# Nanobody variants against the dehydratase FabZ

The target was the 3-hydroxyacyl-[acyl-carrier-protein] dehydratase FabZ from Rhodanobacteraceae.

Target sequence: MTDTASFVRPLRFDANHPSFAGHFPGRPIVAGVLMLEQAAEALRTWRGLGVRQVIDAKFLAPLLPDEDARVELDALGGRRYRFVVRRDDDVLVKGTLEASE

Starting nanobody, numbered sequentially along the chain: EVQLVESGGRLVRTGGSLRLSCAASGLTFSEYHVSWFRQAPGKEREVVADISPSGKKTWHADFVKGRFTISRDNAKNTVYLQMNSLKPEDTAVYYCARIVFMFGPTPDHWGQGTQVTVSS

A model of the two together, with the target as the first chain:
């Protein structure tokens, strides 16, 4: 099945988000799993679908508090969706989701 | 196979300078943050500096700020640590590591380390 549809959703965590912890003292970051959770929520918002599994994911760069980013989804056909979390031209997290009903 | 190899560590005098290199093979180095760590005898490994994939964003620990500079050359698949105004406290084995950000910044591959010794 070919699906040409795509979806983009803004993403931002404010400086008071309780999940911040950092390897670099004094520099809180948004962990990649939080951004992955937002990609899953974007799929729910866009198509009404849950995630059965994460087929693959790469956690390439952090998002800092109060930075503007976005989740980009693309349908790949079947139950598969490509996701990319991007800040400007930088890829922060990318991978592939398999949707559930 | 993923391999990170540090080089350039040696004995230098207080106030001297040294450049360390970290070369990678068998992995996509240019897509990842890379950090330098150091470990002095009897101490825990500590992060020294970090550099983004593009090299446009860097971070340095306060204890080296103004003295050490991290950089990278993605064409050579290599990350550097320029170390100036060296002190005896900088004596340690220096490691590079590829960093991922699943739960927070986490090394997923380490080099073998290179010894830096700063004499009085």
């Amino acid at each position: 099945m070919t699906d040409t549809a795509s979806f983009v959703r803004p993403l931002r965590f404010d400086a008071n988000h309780p999940s911040f912890a950092g390897h670099f003292p004094g520099r809180p970051i948004v962990a990649g799993v939080l951004m992955l959770e937002q990609a899953a929520e974007a799929l729910r918002t866009w198509r009404g679908l849950g995630v059965r599994q994460v087929i693959d994911a790469k956690f390439l760069a952090p998002l800092l508090p109060d930075e503007d980013a976005r989740v980009e989804l693309d349908a790949l056909g079947g139950r598969r969706y490509r996701f990319v979390v991007r800040r400007d031209d930088d890829v922060l997290v990318k991978g592939t989701l398999e949707a559930s009903e | 196979e993923v391999q990170l190899v540090e080089s350039g560590g040696r004995l230098v005098r207080t106030g001297g300078s040294l450049r360390l290199s970290c070369a990678a093979s068998g992995l996509t180095f240019s897509e990842y943050h890379v950090s330098w760590f150091r470990q002095a005898p009897g101490k825990e490994r500590e992060v020294v500096a970090d550099i983004s994939p593009s090299g446009k964003k860097t971070w340095h620990a306060d204890f080296v700020k103004g003295r050490f500079t991290i950089s990278r050359d993605n064409a050579k698949n290599t990350v550097y640590l320029q170390m100036n105004s060296l002190k005896p406290e900088d004596t340690a084995v220096y490691y590079c590591a590829r960093i991922v950000f699943m739960f927070g910044p986490t090394p997923d591959h380490w080099g073998q380390g290179t010894q830096v010794t700063v004499s009085s």

All structures and changes in binding described here came from computation, and none was measured.

1. The first mutant, I99M in CDR3, improved predicted binding over the starting design. The binder's Ile99 had made no steady contact with the target, whereas Met99 just reached target His23. Methionine is longer and more flexible than the β-branched isoleucine, which may have let it extend toward the histidine ring, although so light a contact is only a partial explanation. This mutant became the incumbent, the best design so far and the base for the next edit.

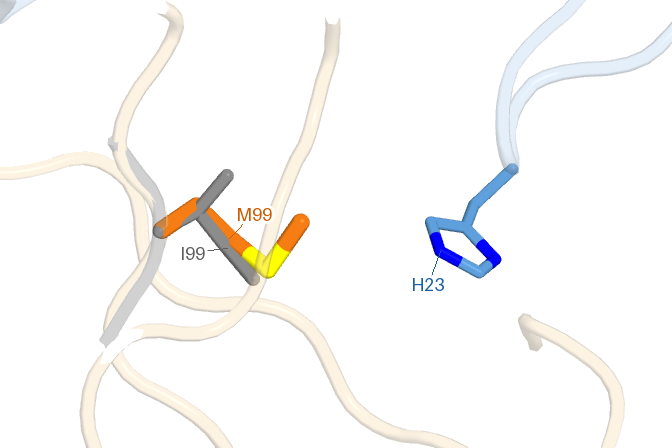
The I99M edit beside target His23, with the old side chain in gray, the new one in orange and the target in blue. Only one of the repeated predictions is pictured each time, with dashes for its possible hydrogen bonds; the discussion ignores those that don't recur across predictions.

2. V100F, one step along CDR3, greatly reduced predicted binding. Valine and phenylalanine both only grazed target Phe59, so the larger ring added little there. Elsewhere, binder Phe37 and Val47 came away from target His23, and binder Trp59 from target Phe24, while binder Lys57 settled against target Arg87. The extra bulk probably shifted how the nanobody sat on the target. Val100 stayed.

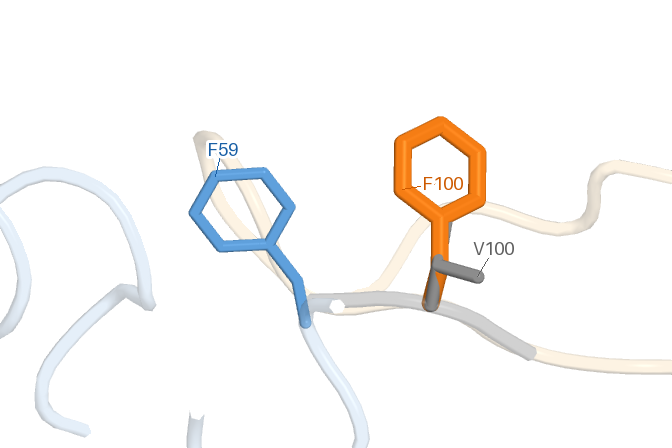
The V100F edit, shown with target Phe59.

3. With M102A, also in CDR3, predicted binding was essentially unchanged. Binder Met102 had formed backbone-to-backbone hydrogen bonds with target Gly32 and Val33 and had packed against target Val33 and Phe59. Alanine kept all of this except the packing on Val33, which suggested that the main chain mattered more here than the long side chain. The incumbent kept its methionine.

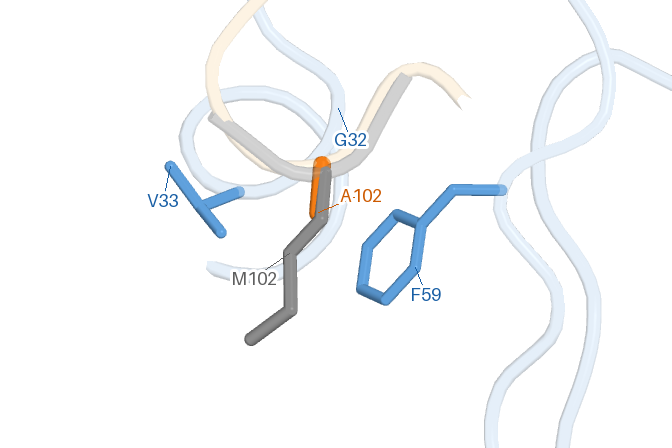
The M102A edit with target Gly32, Val33 and Phe59.

4. Predicted binding was sharply reduced by the CDR3 edit F101I. In the incumbent, Phe101 lay against target Ile29, Leu60, Ala61 and Pro62, and its backbone was hydrogen-bonded to those of target Gly32 and Phe59. The mutant could not be placed reliably on the target, so its contacts were unknown. A broad, flat ring plausibly covered this nonpolar patch in a way that the shorter, branched isoleucine could not. Phe101 was retained.

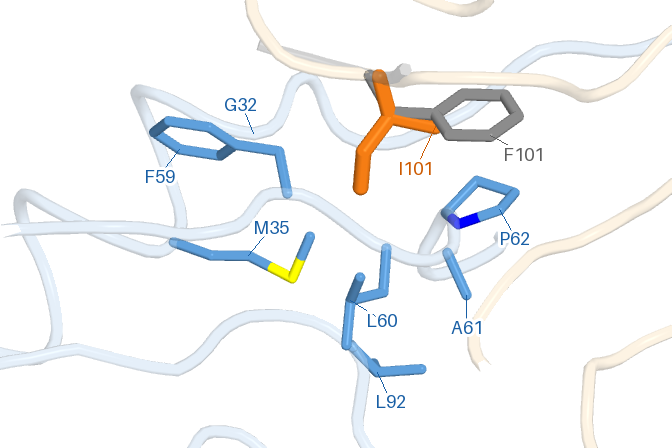
The F101I edit among target residues including Gly32, Phe59, Leu60, Ala61 and Pro62.

5. H33N, in CDR1, improved predicted binding. Binder His33 had rested on target Ala61 and Pro62. Asn33 kept the Ala61 contact and gained a backbone-to-backbone hydrogen bond with target Leu60, perhaps because the smaller side chain let the chains approach more closely. Binder Glu31 now packed against target Leu60 and binder Asp50 against target Arg27, and binder Ser52 hydrogen-bonded to target Asp90. In exchange, binder Phe37 and Val47 left target His23, and Asp50 left target Phe24. The new incumbent carried I99M/H33N.

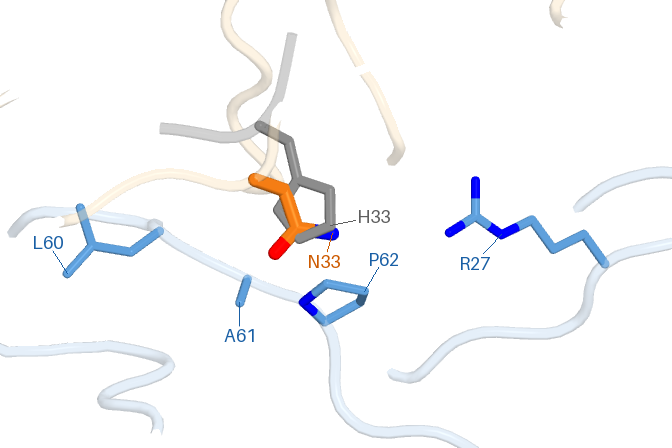
The H33N edit with target Arg27, Leu60, Ala61 and Pro62.

6. The CDR2 mutant S52N showed greatly reduced predicted binding. The small hydroxyl side chain of binder Ser52 had formed a hydrogen bond with target Asp90. No trustworthy model of the mutant complex emerged, so any explanation was tentative. Asparagine can also donate hydrogen bonds, but its amide is larger and reaches farther, and it may not have fitted where serine did. The edit was dropped.

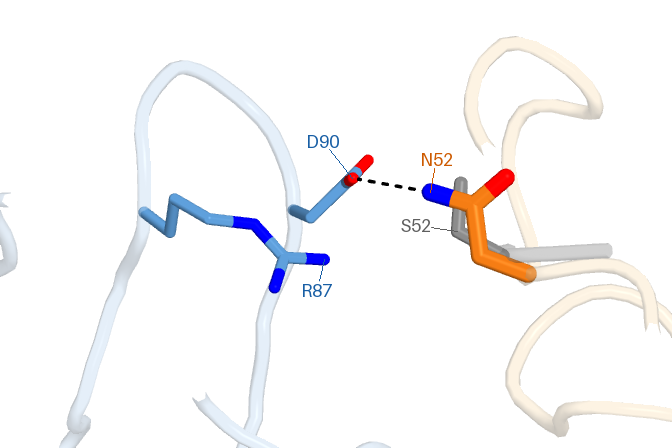
The S52N edit, drawn with target Arg87 and Asp90.

7. P53K, also in CDR2, reduced predicted binding by a wide margin. Binder Pro53 had packed against target Ala61 and Asp90. Lysine instead made a salt bridge with Asp90 and a hydrogen bond to the backbone of target Val91. These came at a cost in CDR1: binder Asn33 lost its backbone bond to target Leu60 and its contact with Ala61, and binder Glu31 came off Leu60. The new charge pair apparently could not compensate for a poorer fit nearby, and proline stayed.

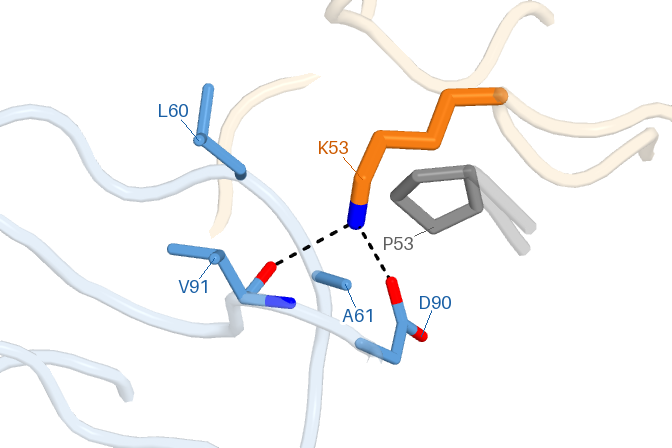
The P53K edit with target Leu60, Ala61, Asp90 and Val91.

8. At the same position, P53N also left predicted binding greatly reduced. Asparagine bonded to the backbone of target Val91 but did not reproduce proline's packing. The hydrogen bonds from binder Asn33 to target Leu60 and from binder Ser52 to target Asp90 disappeared, as did the contact of binder Phe101 with target Ile29. Since a modest, neutral residue also fared poorly, the likely common cause was the loss of proline's compact ring and its restraint on the backbone. The incumbent stood.

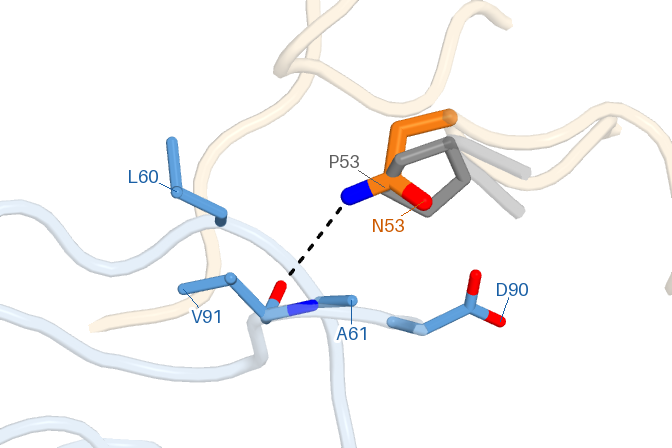
The P53N edit near target Leu60, Ala61, Asp90 and Val91.

9. Y32W, in CDR1, left predicted binding about the same. Binder Tyr32 had leaned on target Leu60, and tryptophan kept that contact while also reaching target Lys58. Binder Glu31, however, no longer packed against Leu60. Either aromatic ring seemed able to cover the leucine, and the gain and loss may have offset each other. The edit was not carried forward.

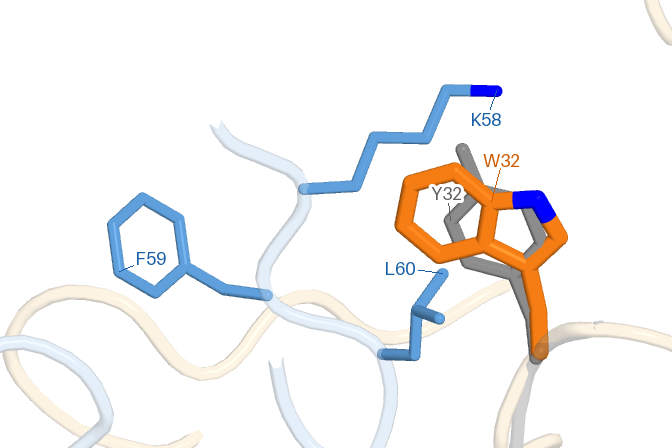
The Y32W edit with target Lys58, Phe59 and Leu60.

10. The CDR3 edit P105N strongly reduced predicted binding. Binder Pro105 had sat against target Phe24 and Ile29, whereas asparagine touched only Phe24. A polar amide is a poor partner for such hydrophobic side chains, and removing proline may also have loosened the loop. This mutant could not separate the two effects. Pro105 remained.

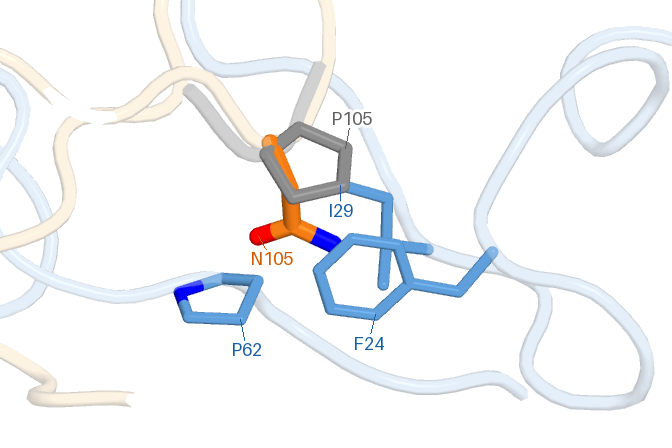
The P105N edit alongside target Phe24, Ile29 and Pro62.

11. With P53L in CDR2, predicted binding was greatly reduced. In place of proline's packing on target Ala61 and Asp90, leucine merely brushed target Asp90 and Val91. Binder Glu31 and Asn33 lost the same contacts with target Leu60 and Ala61 as in the lysine mutant. Charged, polar and hydrophobic replacements had now all broken the Asn33 backbone bond, suggesting that proline's shape helped seat CDR1 as well as CDR2. The edit was set aside.

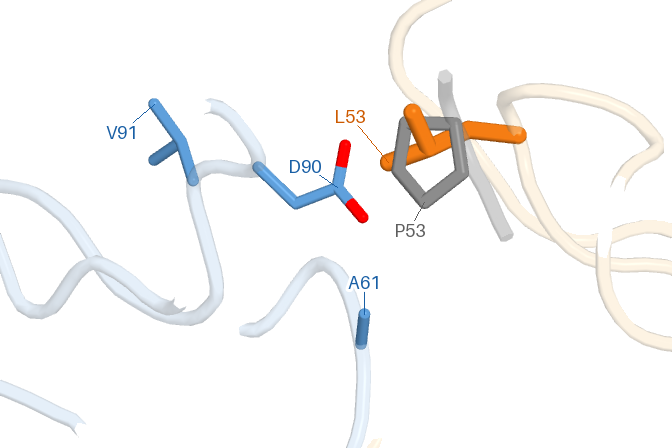
The P53L edit with target Ala61, Asp90 and Val91.

12. S54K, next along CDR2, caused a large reduction in predicted binding. Binder Ser54 had hydrogen-bonded to target Asp90 through both its backbone and its side chain. Lysine traded this arrangement for a bond to the backbone of target Asp89 and formed no salt bridge with either aspartate. Binder Ser52 also lost its bond to Asp90, and binder Glu31 and Asn33 lost their hold on target Leu60. The long side chain probably disturbed a closely fitted turn, and Ser54 was kept.

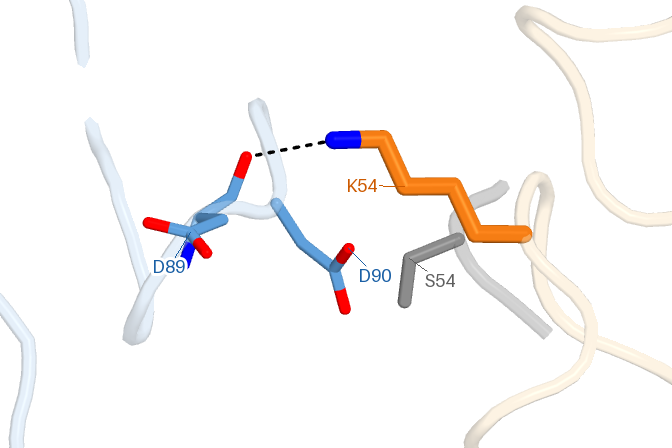
The S54K edit beside target Asp89 and Asp90.

13. Predicted binding was far lower for the CDR2 mutant D50Y. Binder Asp50 had lain against target Arg27 and formed a salt bridge with it. Tyrosine gave up the arginine and packed against target Phe24 instead. The lost charge pairing, the bulk of the ring or both could have been responsible, and the contacts did not show which. The incumbent kept Asp50.

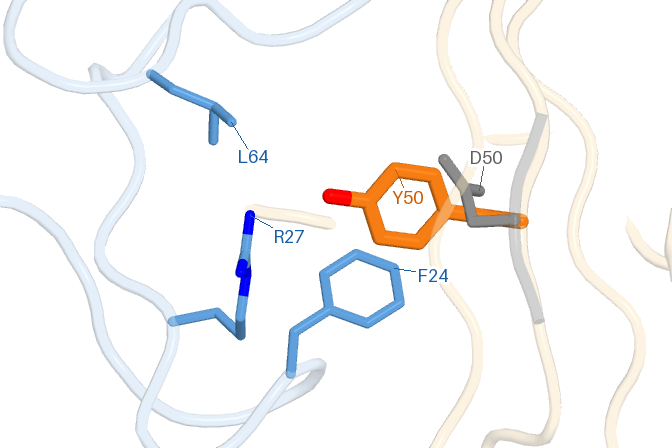
The D50Y edit with target Phe24, Arg27 and Leu64.

14. S54R greatly reduced predicted binding. Arginine lay along target Asp89 and Asp90, but it neither kept serine's hydrogen bonds nor made a salt bridge. Binder Pro53 came away from Asp90, and binder Glu31 lost its salt bridge with target Lys58. Taken with the lysine mutant, this suggested that the acidic turn favored a small, well-placed hydrogen-bond donor over a long side chain of opposite charge. Serine again stayed.

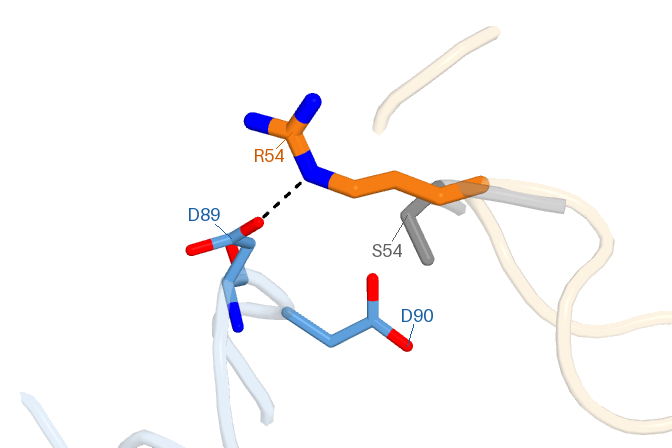
The S54R edit, shown with target Asp89 and Asp90.

15. In CDR1, N33I left predicted binding much reduced. Isoleucine still touched target Ala61, but the backbone bond to target Leu60 was gone. Binder Asp50 also lost its packing on target Arg27, binder Ser52 its bond to target Asp90, and binder Pro53 its contact with target Ala61. Neither histidine nor isoleucine had supported the Leu60 bond, so asparagine's size or backbone preferences probably made it possible. Asn33 was retained.

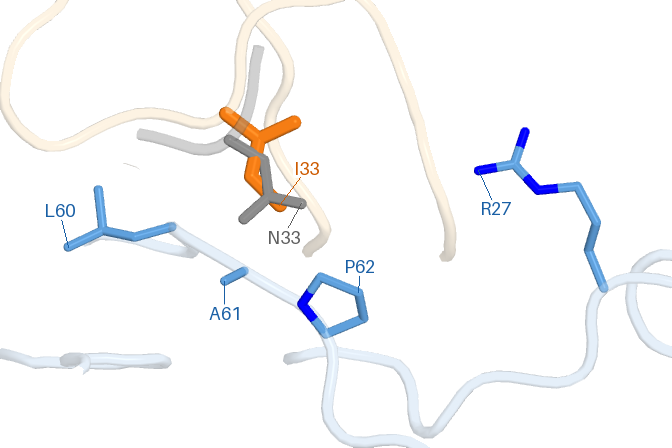
The N33I edit with target Arg27, Leu60, Ala61 and Pro62.

16. Predicted binding was improved by W59E in CDR2. Binder Trp59 had packed against target Arg27, whereas Glu59 lay against target Phe24 and, despite its charge, made no salt bridge with the arginine. Binder Val47 gained contact with target His23, and binder Lys57 with target Leu64. Binder Asp50 exchanged its packing and salt bridge with Arg27 for contact with Phe24, which binder Pro105 left. Removing the bulky indole may have let this face of the nanobody settle differently. The incumbent became I99M/H33N/W59E.

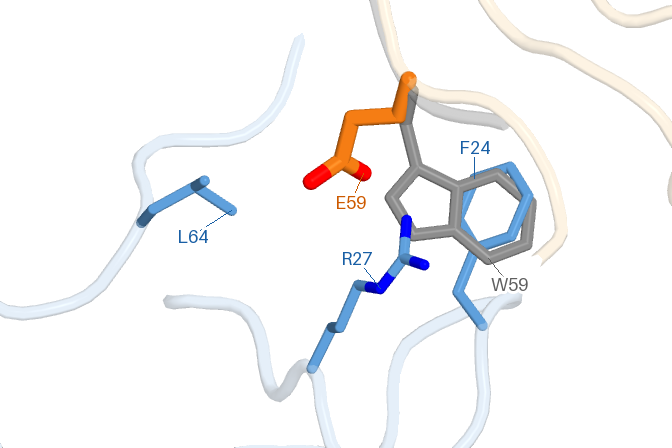
The W59E edit near target Phe24, Arg27 and Leu64.

17. K57Y, also in CDR2, sharply reduced predicted binding. Binder Lys57 had packed against target Leu64 and Arg87 and formed a salt bridge with target Glu67. Tyrosine kept only the Arg87 contact and added a hydrogen bond to target Asp88. Binder Ser54 and Lys56 also stopped packing on target Asp89, and binder Glu31 lost its salt bridge with target Lys58. Lysine's flexible stem and charged tip seemed to suit this mixed surface better than a rigid, neutral ring. The edit was dropped.

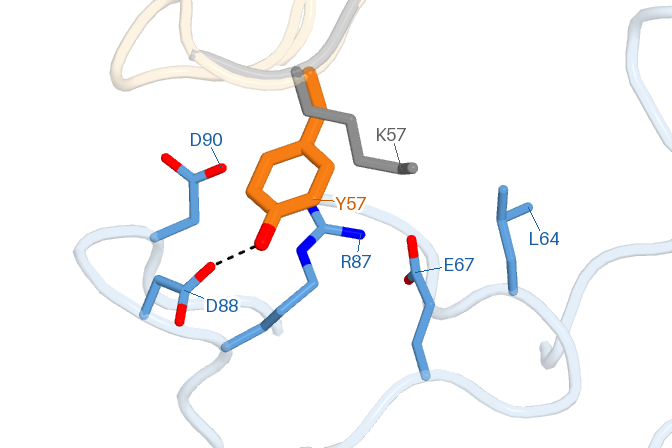
The K57Y edit with target Leu64, Glu67, Arg87, Asp88 and Asp90.

18. The CDR3 mutant M102W had reduced predicted binding. Tryptophan preserved the backbone bonds to target Gly32 and Val33 and the contact with target Phe59, but lost methionine's packing on Val33. Alanine had lost that same packing without penalty, so the contacts alone did not explain the result. The large indole may have been awkward to accommodate. Met102 stayed.

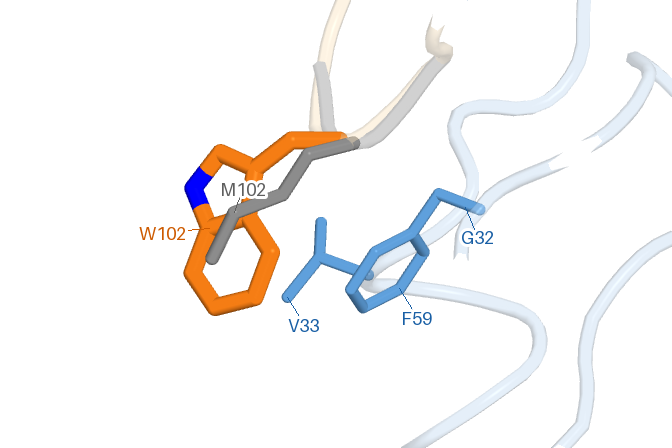
The M102W edit beside target Gly32, Val33 and Phe59.

19. M102A, now made in the incumbent carrying I99M/H33N/W59E, again left predicted binding effectively unchanged. As before, alanine gave up the packing on target Val33 while keeping the backbone bonds to target Gly32 and Val33 and the contact with target Phe59. The same result in a different background strengthened the inference that this position worked mainly through its backbone. The incumbent was not replaced.

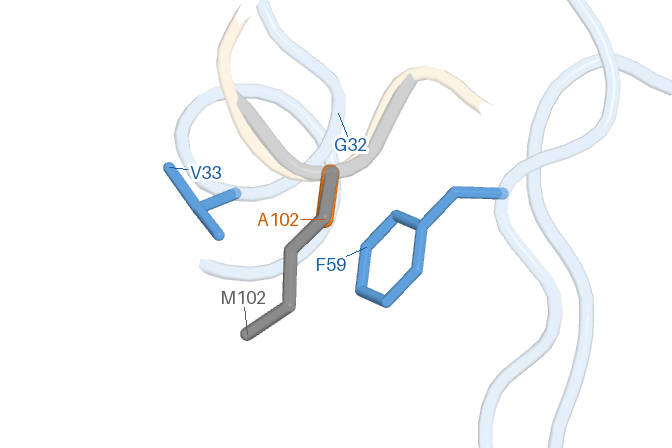
The M102A edit, drawn with target Gly32, Val33 and Phe59.

The best design overall was H33N/W59E/I99M. Its predicted binding was greatly improved over the start, and its interface was modelled with confidence.

Final sequence: EVQLVESGGRLVRTGGSLRLSCAASGLTFSEYNVSWFRQAPGKEREVVADISPSGKKTEHADFVKGRFTISRDNAKNTVYLQMNSLKPEDTAVYYCARMVFMFGPTPDHWGQGTQVTVSS

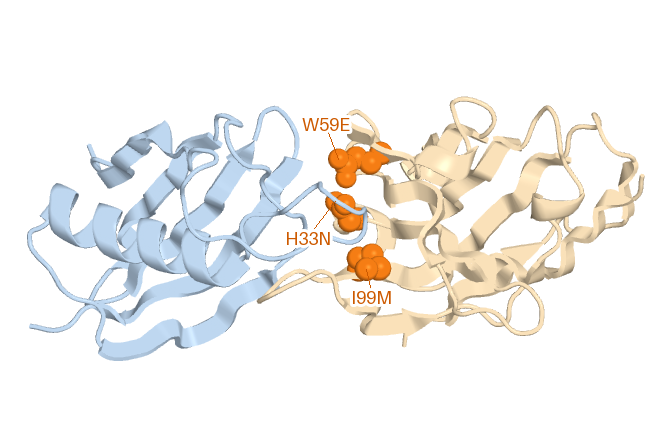
The whole final complex, with the target in pale blue, the binder in pale orange and the side chains changed by H33N/W59E/I99M as orange spheres.

Taken together, the predictions favored a binder that paired its backbone with that of FabZ and covered the nonpolar surface nearby. In CDR3, that meant an aromatic Phe101 against target Ile29, Leu60, Ala61 and Pro62, a flexible Met99 reaching target His23, a compact Val100 and a proline at 105. Binder position 102 bonded through its main chain and accepted methionine or alanine. In CDR1, asparagine was preferred at 33, where it allowed the backbone bond to target Leu60, and either tyrosine or tryptophan served at 32. Binder Glu31 paired with target Lys58 and Lys94, although no edit tested it directly.

In CDR2, the predictions favored the small, constrained Ser52, Pro53 and Ser54 around target Asp90, and a lysine at 57 to reach target Glu67. Near target Phe24, they preferred aspartate to tyrosine at binder position 50, and glutamate to tryptophan at 59. They disfavored bulky rings at binder positions 50, 57, 59, 100 and 102, long basic side chains at 53 and 54, and replacement of either interface proline. A new local contact was generally a poor trade when it came with the loss of hydrogen bonds to target Leu60 or Asp90.